Scientist: What is the target?

Colleague: The regulatory protein GemA from Clostridiaceae, or possibly one domain of it. The binder is a nanobody that sits against a mostly helical patch.

Scientist: Here are the sequences, each numbered sequentially, without an antibody numbering scheme.

Target: MMKMNKLSSGQIKKIYASAKELQLDNDLLHTFIFNIVGREHISELTSYEANQVIDELEYKKTGVRKQPYRSNMATDDQIYKIHALERELGWSDNPKRLKGFMRKYCKTDNEKWLTFDKASNLIEALKKVIAREERKVAAQN

Starting nanobody: EVQLVESGGGLVQTGDSLRLSCAASGSTFSSFLSAWFRQAPGKQRELVARVDDDGSANYADFAKVRFTISRDTAKQTVYLQMSSLRPEDTAVYYCAVITRFGGYWGQGTQVTVSS

Co-folded model of the target and the binder:
């Protein structure tokens, strides 16, 4: 039986405290959160997503990005791979194709906000699309 | 301190277009999230559209087809282009921005759409 990592009361308090420091009322805070992780309500956040929001709020307060150790954000290698797969699919001439795909699978079309896990899932989804296209070509022989 | 001034509201007829503007006054600043909200009489304030500093925009369902948010970073101005206006779009429209110094709201501009 799997257990989900729940957002903690400490994370909730930190989000609201940081929002207060940035003079973000509830409407602006929800808009900020949606822009980062694609969720509309704080209660829907996993512990992982809540840390993403907290880190981004701290960045906006200080101007200094806390380095997401290799674990939180998409790596440069993952971003490179996503665009390599985009090129392999023939999508490079229409950037709306990749952005639409990202919105569907990741709830964001902005690569700056793509997490490591979301990027990994996106890479696997793109590989499946490529494999499907290769089977279509092979069947036409 | 940053003050936001909305303009472009008014009384228009069904089917008309309006362009709302939101200009910052005071010190130069860089916003990383800009938004328009609206509040109709007797209703909760609701998001209309938002745009980040990379130019990515998102819209409420009612706005996706008829409204466009944009920024002019050189003028520190945020726009909402509204087309095919309907009586249900009647509301006070509020500009908001998020900067490293905080979140800021304008005082609102009235849009009234008659039949």
């Amino acid at each position: 039986m799997m257990k989900m990592n729940k957002l903690s009361s400490g994370q909730i308090k930190k989000i609201y405290a940081s929002a207060k420091e940035l003079q973000l009322d509830n409407d602006l805070l929800h808009t900020f959160i949606f822009n980062i992780v694609g969720r509309e309500h704080i209660s829907e956040l996993t512990s992982y997503e809540a840390n993403q929001v907290i880190d981004e709020l701290e960045y906006k307060k200080t101007g200094v990005r806390k380095q997401p150790y290799r674990s939180n954000m998409a790596t440069d290698d993952q971003i490179y791979k996503i665009h390599a797969l985009e090129r392999e699919l023939g999508w490079s001439d229409n950037p709306k194709r990749l952005k639409g795909f990202m919105r569907k699978y990741c709830k964001t079309d902005n690569e700056k906000w793509l997490t490591f896990d979301k990027a990994s899932n996106l890479i696997e989804a793109l590989k499946k699309v490529i494999a499907r296209e290769e089977r279509k070509v092979a069947a036409q022989n | 301190e940053v003050q936001l001034v909305e303009s472009g509201g008014g009384l228009v007829q069904t089917g008309d277009s309006l362009r709302l503007s939101c200009a910052a006054s005071g010190s130069t600043f860089s916003s990383f999230l800009s938004a328009w909200f609206r509040q109709a009489p007797g209703k909760q304030r609701e998001l209309v559209a938002r745009v980040d500093d990379d130019g990515s925009a998102n819209y409420a369902d009612f706005a996706k087809v008829r409204f466009t948010i944009s920024r002019d970073t050189a003028k520190q101005t945020v726009y909402l282009q509204m087309s095919s206006l309907r009586p249900e779009d009647t509301a006070v429209y509020y500009c908001a921005v998020i900067t490293r110094f905080g979140g800021y709201w304008g005082q609102g501009t009235q849009v009234t759409v008659s039949s």

How do they meet?

Colleague: The nanobody's CDR loops lie against target L24, L28, T31, F32, F34, N35 and K60. In its framework, R45 forms salt bridges with target D25 and D27, and W105 hydrogen-bonds to D25. All structures here are computed, so every effect on binding is a prediction rather than a measurement.

Scientist: The first round changes the nanobody with D54N, A96S and R100Y. D54 has no steady contact, A96 grazes target L28, and R100 brushes target L22, K60, K61 and T62. What happens?

Colleague: The predicted effect is neutral, so the starting design remains the incumbent, the best so far. N54 still has no partner, S96 grazes L28, and Y100 only skims target L22, K60 and D77. Marginal contacts seem to replace marginal contacts.

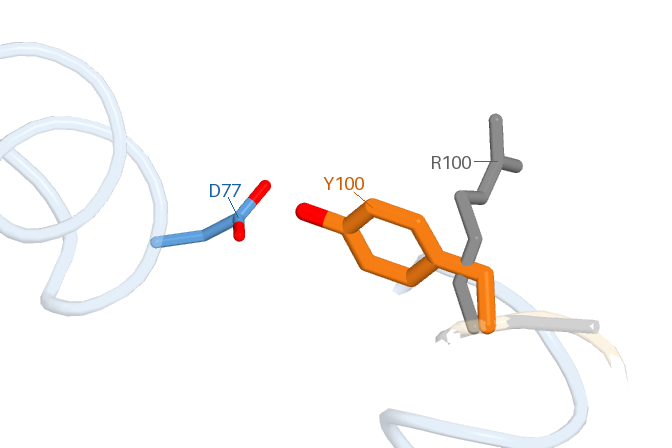
Binder R100Y near target D77, with the old side chain gray, the new one orange and the target residue blue. These views use one predicted model apiece and draw its polar contacts as dashes; the discussion ignores those that don't recur across predictions.

Scientist: What about F32D, S56K and G103S? Binder F32 rests on target F32 and K60, S56 is free, and G103 makes a backbone hydrogen bond with target L22.

Colleague: The variant ranks worse and is dropped. It has no reliable pose. A charge may suit the aromatic contact poorly, or serine may crowd the backbone pairing.

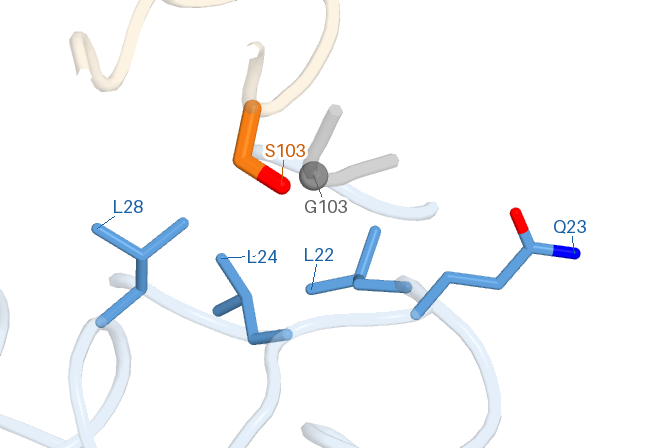
Binder G103S with target L22, Q23, L24 and L28.

Scientist: And S56F alone, at that uncontacted CDR2 position?

Colleague: The modelled interaction gets stronger, making this the incumbent. F56 lies against target N110, and binder D52 gains a salt bridge with target K112. The larger side chain probably reaches surface that serine cannot.

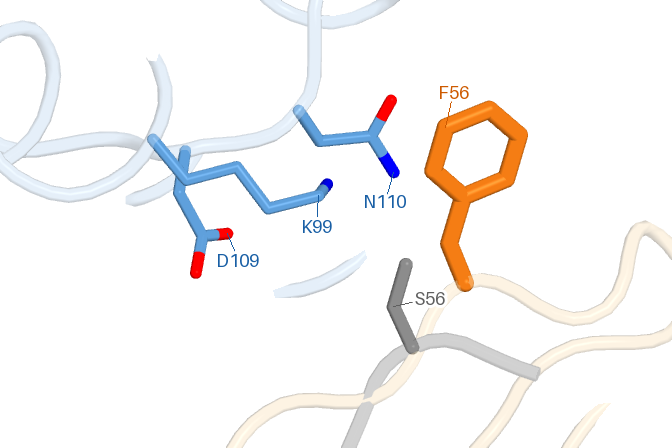
Binder S56F with target K99, D109 and N110.

Scientist: Next come N58F, I98L and F101D. N58 leans on target F34, I98 nestles against target L24, L28 and F32, and F101 grazes target Q23.

Colleague: This is a far poorer predicted binder, so the incumbent stays. No convincing pose emerges. Even leucine might fit that hydrophobic patch differently, but the other changes could be responsible.

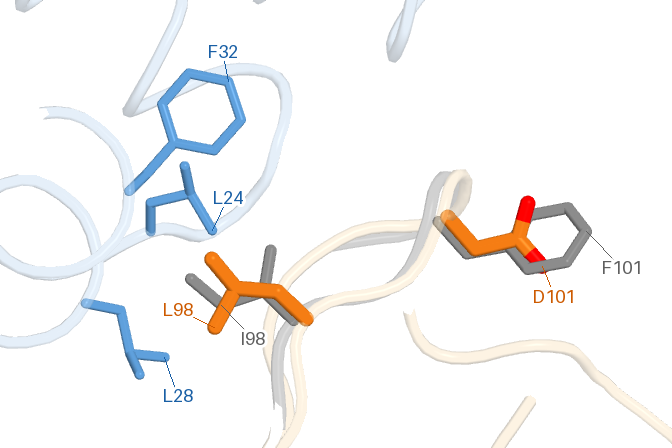
Binder I98L and F101D with target L24, L28 and F32.

Scientist: How about L33V, I98S and F101L? L33 covers target T31, F32 and N35, while I98 and F101 sit as before.

Colleague: It ranks far worse and is discarded. Its placement is uncertain. Shrinking both L33 and I98 plausibly leaves the central nonpolar surface underfilled.

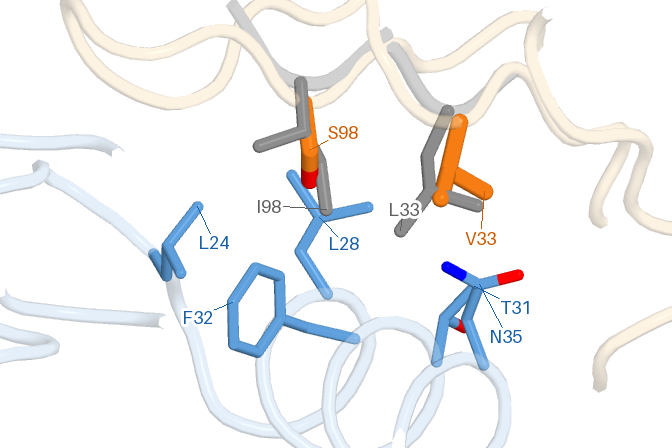
Binder L33V and I98S, overlaid on the incumbent's pose, with target L24, L28, T31, F32 and N35.

Scientist: Then L33R, N58I and G103I, which alter the contacts with target T31, F32 and N35, with F34, and with L22, respectively?

Colleague: The predicted effect is strongly negative, and the incumbent holds. The model cannot settle on a pose. Burying arginine or adding bulk at the glycine could each be costly.

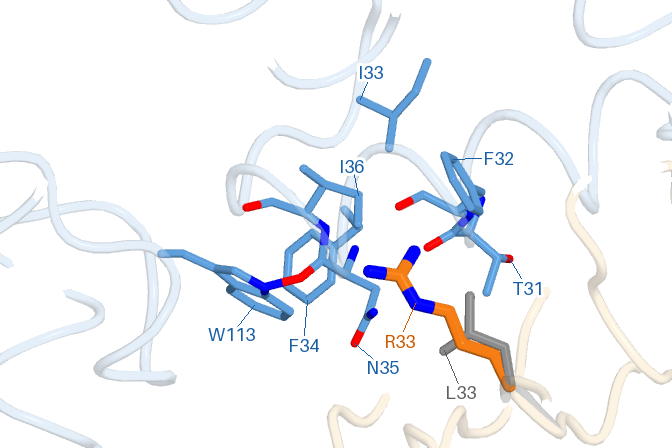
Binder L33R, overlaid on the incumbent's pose, with target T31 through I36 and W113.

Scientist: Now S31N, T99V and R100F. S31 and T99 lack steady contacts, and R100 just brushes target L22 and K60.

Colleague: This is predicted to bind better and becomes the incumbent. F100 settles against target Y59, K60 and G63, while N31 and V99 graze K60. Binder F101 gains a backbone hydrogen bond with K60 and packs against target K61 and T62. That apparently outweighs losing the contact between the two F32 residues, binder F56's contact with N110, and a salt bridge from binder D54 to target K112. An uncharged ring may suit this lysine-rich stretch, but tyrosine brought no gain earlier, so the credit stays with all three changes.

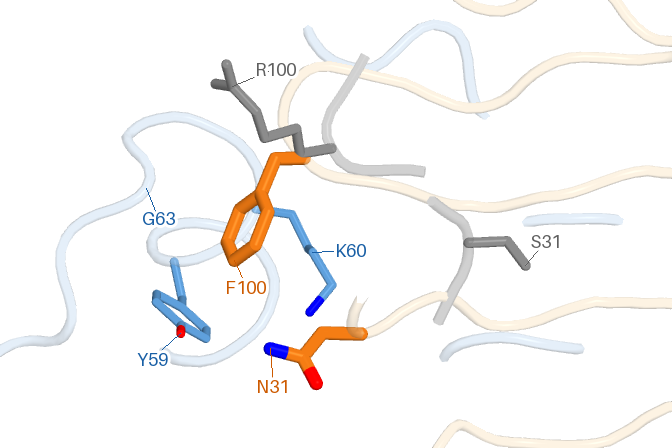
Binder R100F and S31N with target Y59, K60 and G63.

Scientist: What does I98R do alone, where isoleucine meets target L24, L28 and F32?

Colleague: The modelled interaction gets much weaker, and the change is rejected. No dependable pose remains. This isolates position 98, where a long, charged side chain is probably a poor match for leucines and a phenylalanine.

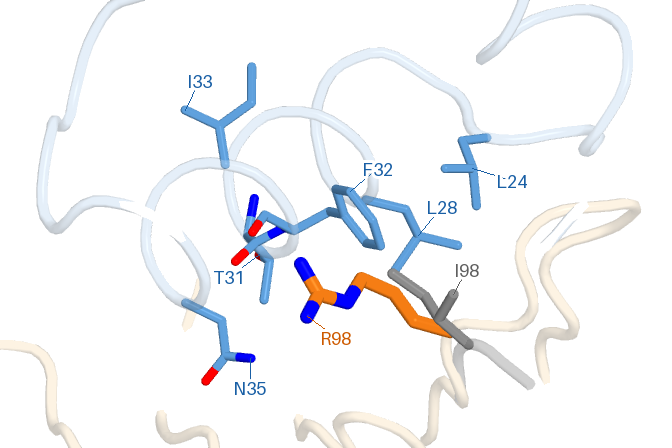
Binder I98R, overlaid on the incumbent's pose, with target L24, L28, T31, F32, I33 and N35.

Scientist: And N58G, I98Y and F101L? N58 touches target F34, I98 fills that same patch, and F101 now engages target K60 through T62.

Colleague: It ranks far below the incumbent, which stays. The pose is again unresolved. Tyrosine may be too bulky, while the other changes trim side chains that were making contacts.

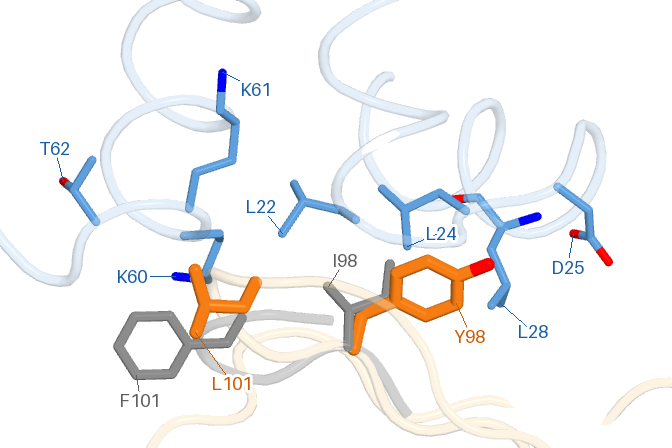
Binder I98Y and F101L, overlaid on the incumbent's pose, with target L22, L24, D25, L28, K60, K61 and T62.

Scientist: Consider L33I, D52W and G102A. L33 rests on target T31 and N35, D52 grazes N35, and G102 grazes target L22.

Colleague: That is predicted to bind far worse and is set aside. Without a trustworthy pose, I can only suggest that tryptophan or the reshaped L33 crowds N35, or that alanine restricts CDR3.

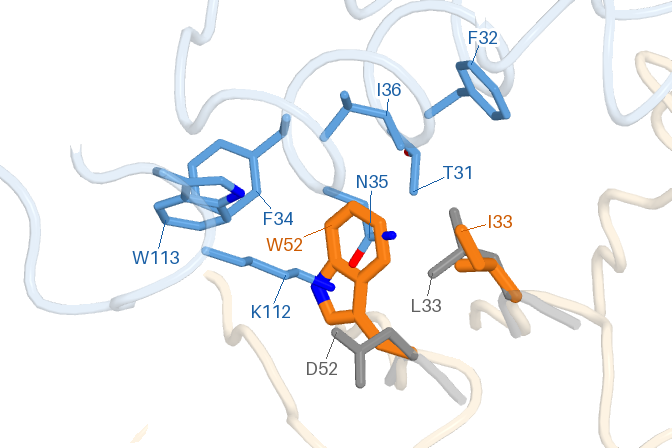
Binder D52W and L33I, overlaid on the incumbent's pose, with target T31, F32, F34, N35, I36, K112 and W113.

Scientist: What of D54E, N58Q and Y104R? D54 has no steady partner, N58 meets target F34, and Y104 skims target L28.

Colleague: The ranking is about level, leaving the incumbent in place. E54 stays free, Q58 keeps the F34 contact, and R104 skims L28. These positions seem to tolerate such polar replacements.

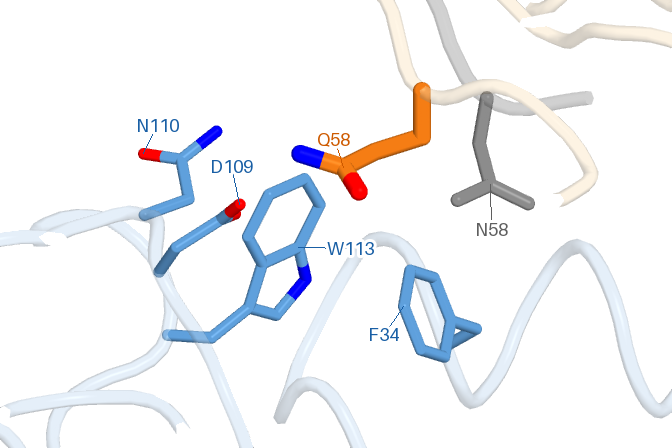
Binder N58Q with target F34, D109, N110 and W113.

Scientist: Next, D52N, D54Y and A57T, all in CDR2. D52 lightly touches target N35, and the others make no steady contact.

Colleague: The predicted effect is positive, giving a new incumbent. N52 hydrogen-bonds to N35, and binder F32 gains packing on target F32 and I36. Y54 and T57 remain without partners. An amide can both donate and accept hydrogen bonds, which may suit N35, though no variant isolates it.

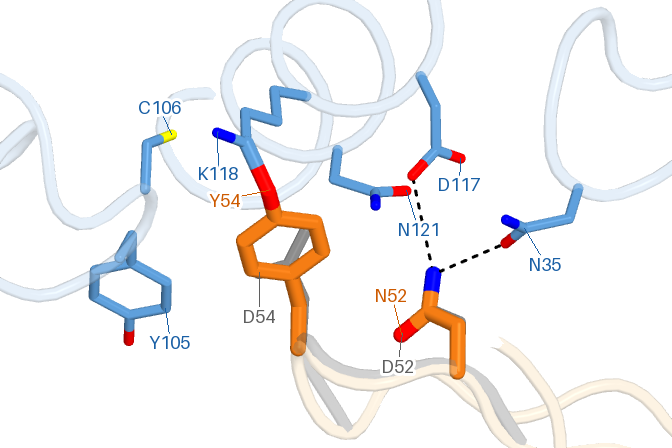
Binder D52N and D54Y, with the old binder overlaid on the new pose, near target N35, Y105, C106, D117, K118 and N121.

Scientist: And L33P alone, replacing the leucine on target T31 and N35?

Colleague: It is a much poorer predicted binder and is not kept. The pose shifts, P33 retains only N35, and binder F32 loses target F32, I36 and K60. New CDR2 contacts with target F34, N35 and E40 evidently fail to compensate. Proline probably distorts the backbone as well as removing leucine's reach.

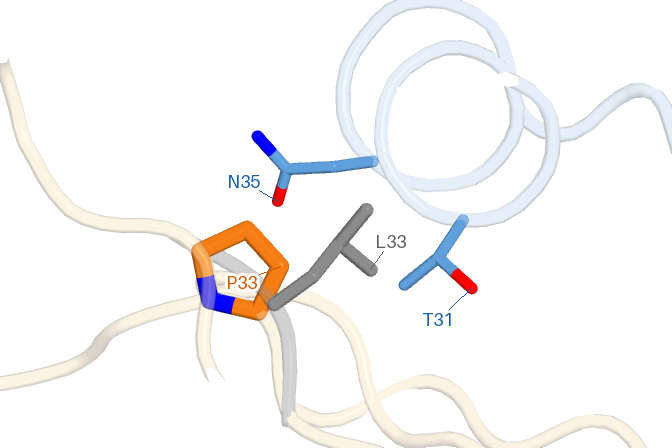
Binder L33P, with the old binder overlaid on the new pose, near target T31 and N35.

Scientist: How do F32Y, Y54L and F100L fare? Binder F32 touches target F32, N35, I36 and K60, Y54 is free, and F100 covers target Y59, K60 and G63.

Colleague: Predicted binding is essentially unchanged, so the incumbent stays. L100 keeps the same partners, suggesting that a ring is unnecessary there, and L54 remains free. Y32 has no steady contact, and binder A96 loses its packing on target L28. The contacts don't explain why this costs so little.

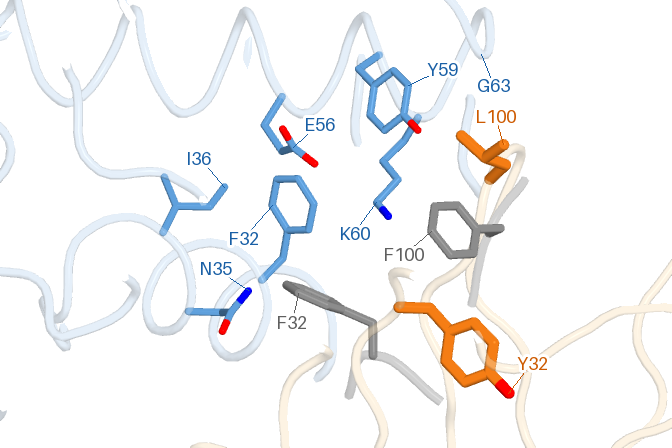
Binder F100L and F32Y with target F32, N35, I36, E56, Y59, K60 and G63.

Scientist: Then N52S, F100R and F101R? N52 bonds to target N35, and the two phenylalanines span target Y59 through G63.

Colleague: The modelled interaction gets far weaker, and the variant is dropped. S52 merely grazes N35, R100 keeps only G63, and R101 keeps only the backbone bond to K60. Binder F32 also loses target F32, I36 and K60. Lost packing and positive charge beside the target's lysines are likely contributors.

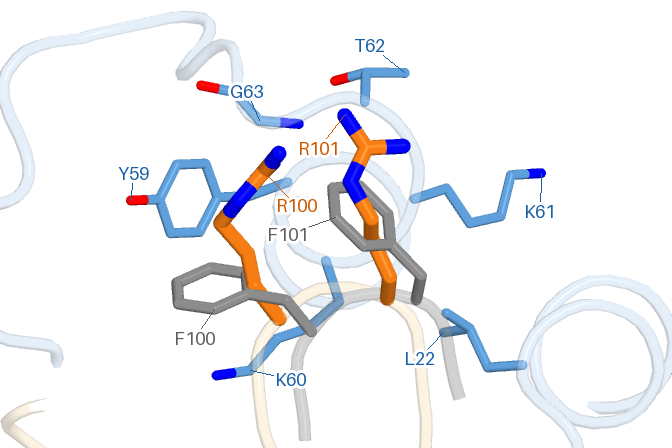
Binder F101R and F100R with target L22 and Y59 through G63.

Scientist: What about F32Y, N58S and F101R? Binder F32 contacts target F32, N35, I36 and K60, N58 meets target F34, and F101 engages target K60 through T62.

Colleague: It ranks worse and is not adopted. The pose moves, Y32 lacks steady contacts, and S58 keeps F34. R101 holds the K60 bond and adds one to K61's backbone, but loses the packing on K61 and T62. Since F32Y appeared in a neutral round, F101R is a reasonable suspect, though N58S may contribute.

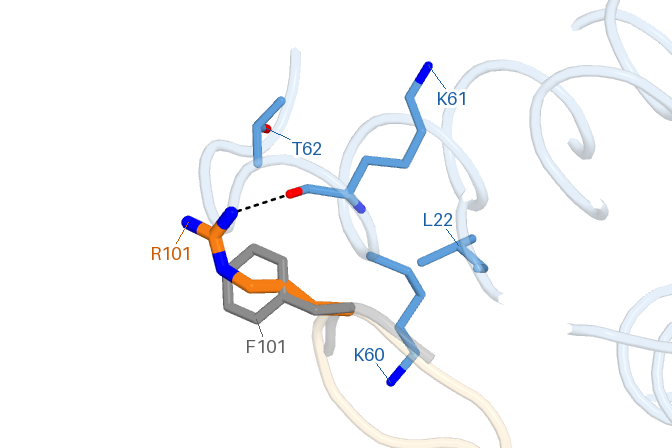
Binder F101R, with the old binder overlaid on the new pose, near target L22, K60, K61 and T62.

Scientist: Which design is best overall?

Colleague: The one from round twelve, carrying S31N, D52N, D54Y, S56F, A57T, T99V and R100F. It is predicted to bind far better than the start, with a confidently modelled interface.

Final nanobody: EVQLVESGGGLVQTGDSLRLSCAASGSTFSNFLSAWFRQAPGKQRELVARVNDYGFTNYADFAKVRFTISRDTAKQTVYLQMSSLRPEDTAVYYCAVIVFFGGYWGQGTQVTVSS

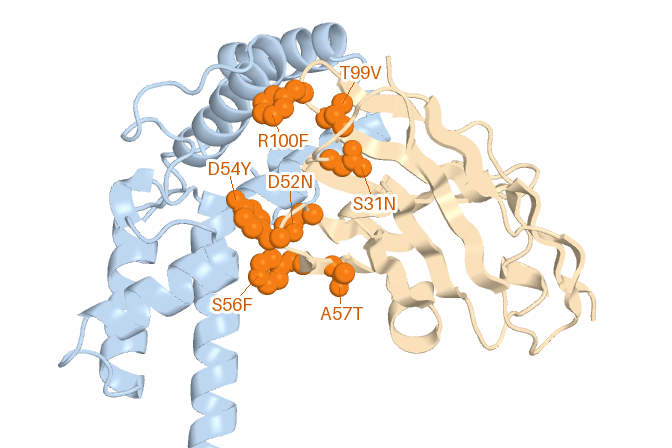
The final complex, with the target pale blue, the binder pale orange and side chains that differ from the start as orange spheres.

Scientist: So what does this target want from a binder?

Colleague: The predictions favor keeping binder I98 against target L24, L28 and F32, and binder L33 against target T31 and N35. They favor hydrophobic side chains along target Y59 through G63, with phenylalanine or leucine at binder position 100 and phenylalanine at 101. Asparagine at 52 suits target N35, while glutamine can replace asparagine at 58 and position 54 is permissive.

Binder R45 and W105 hold target D25 and D27 throughout the successive incumbents, though neither is ever varied, and G103 pairs with target L22's backbone. The clearest things to avoid are arginine at 98 and proline at 33. With less certainty, because they come alongside other changes, the predictions also disfavor arginine at 100 and 101 and larger residues at G102 and G103.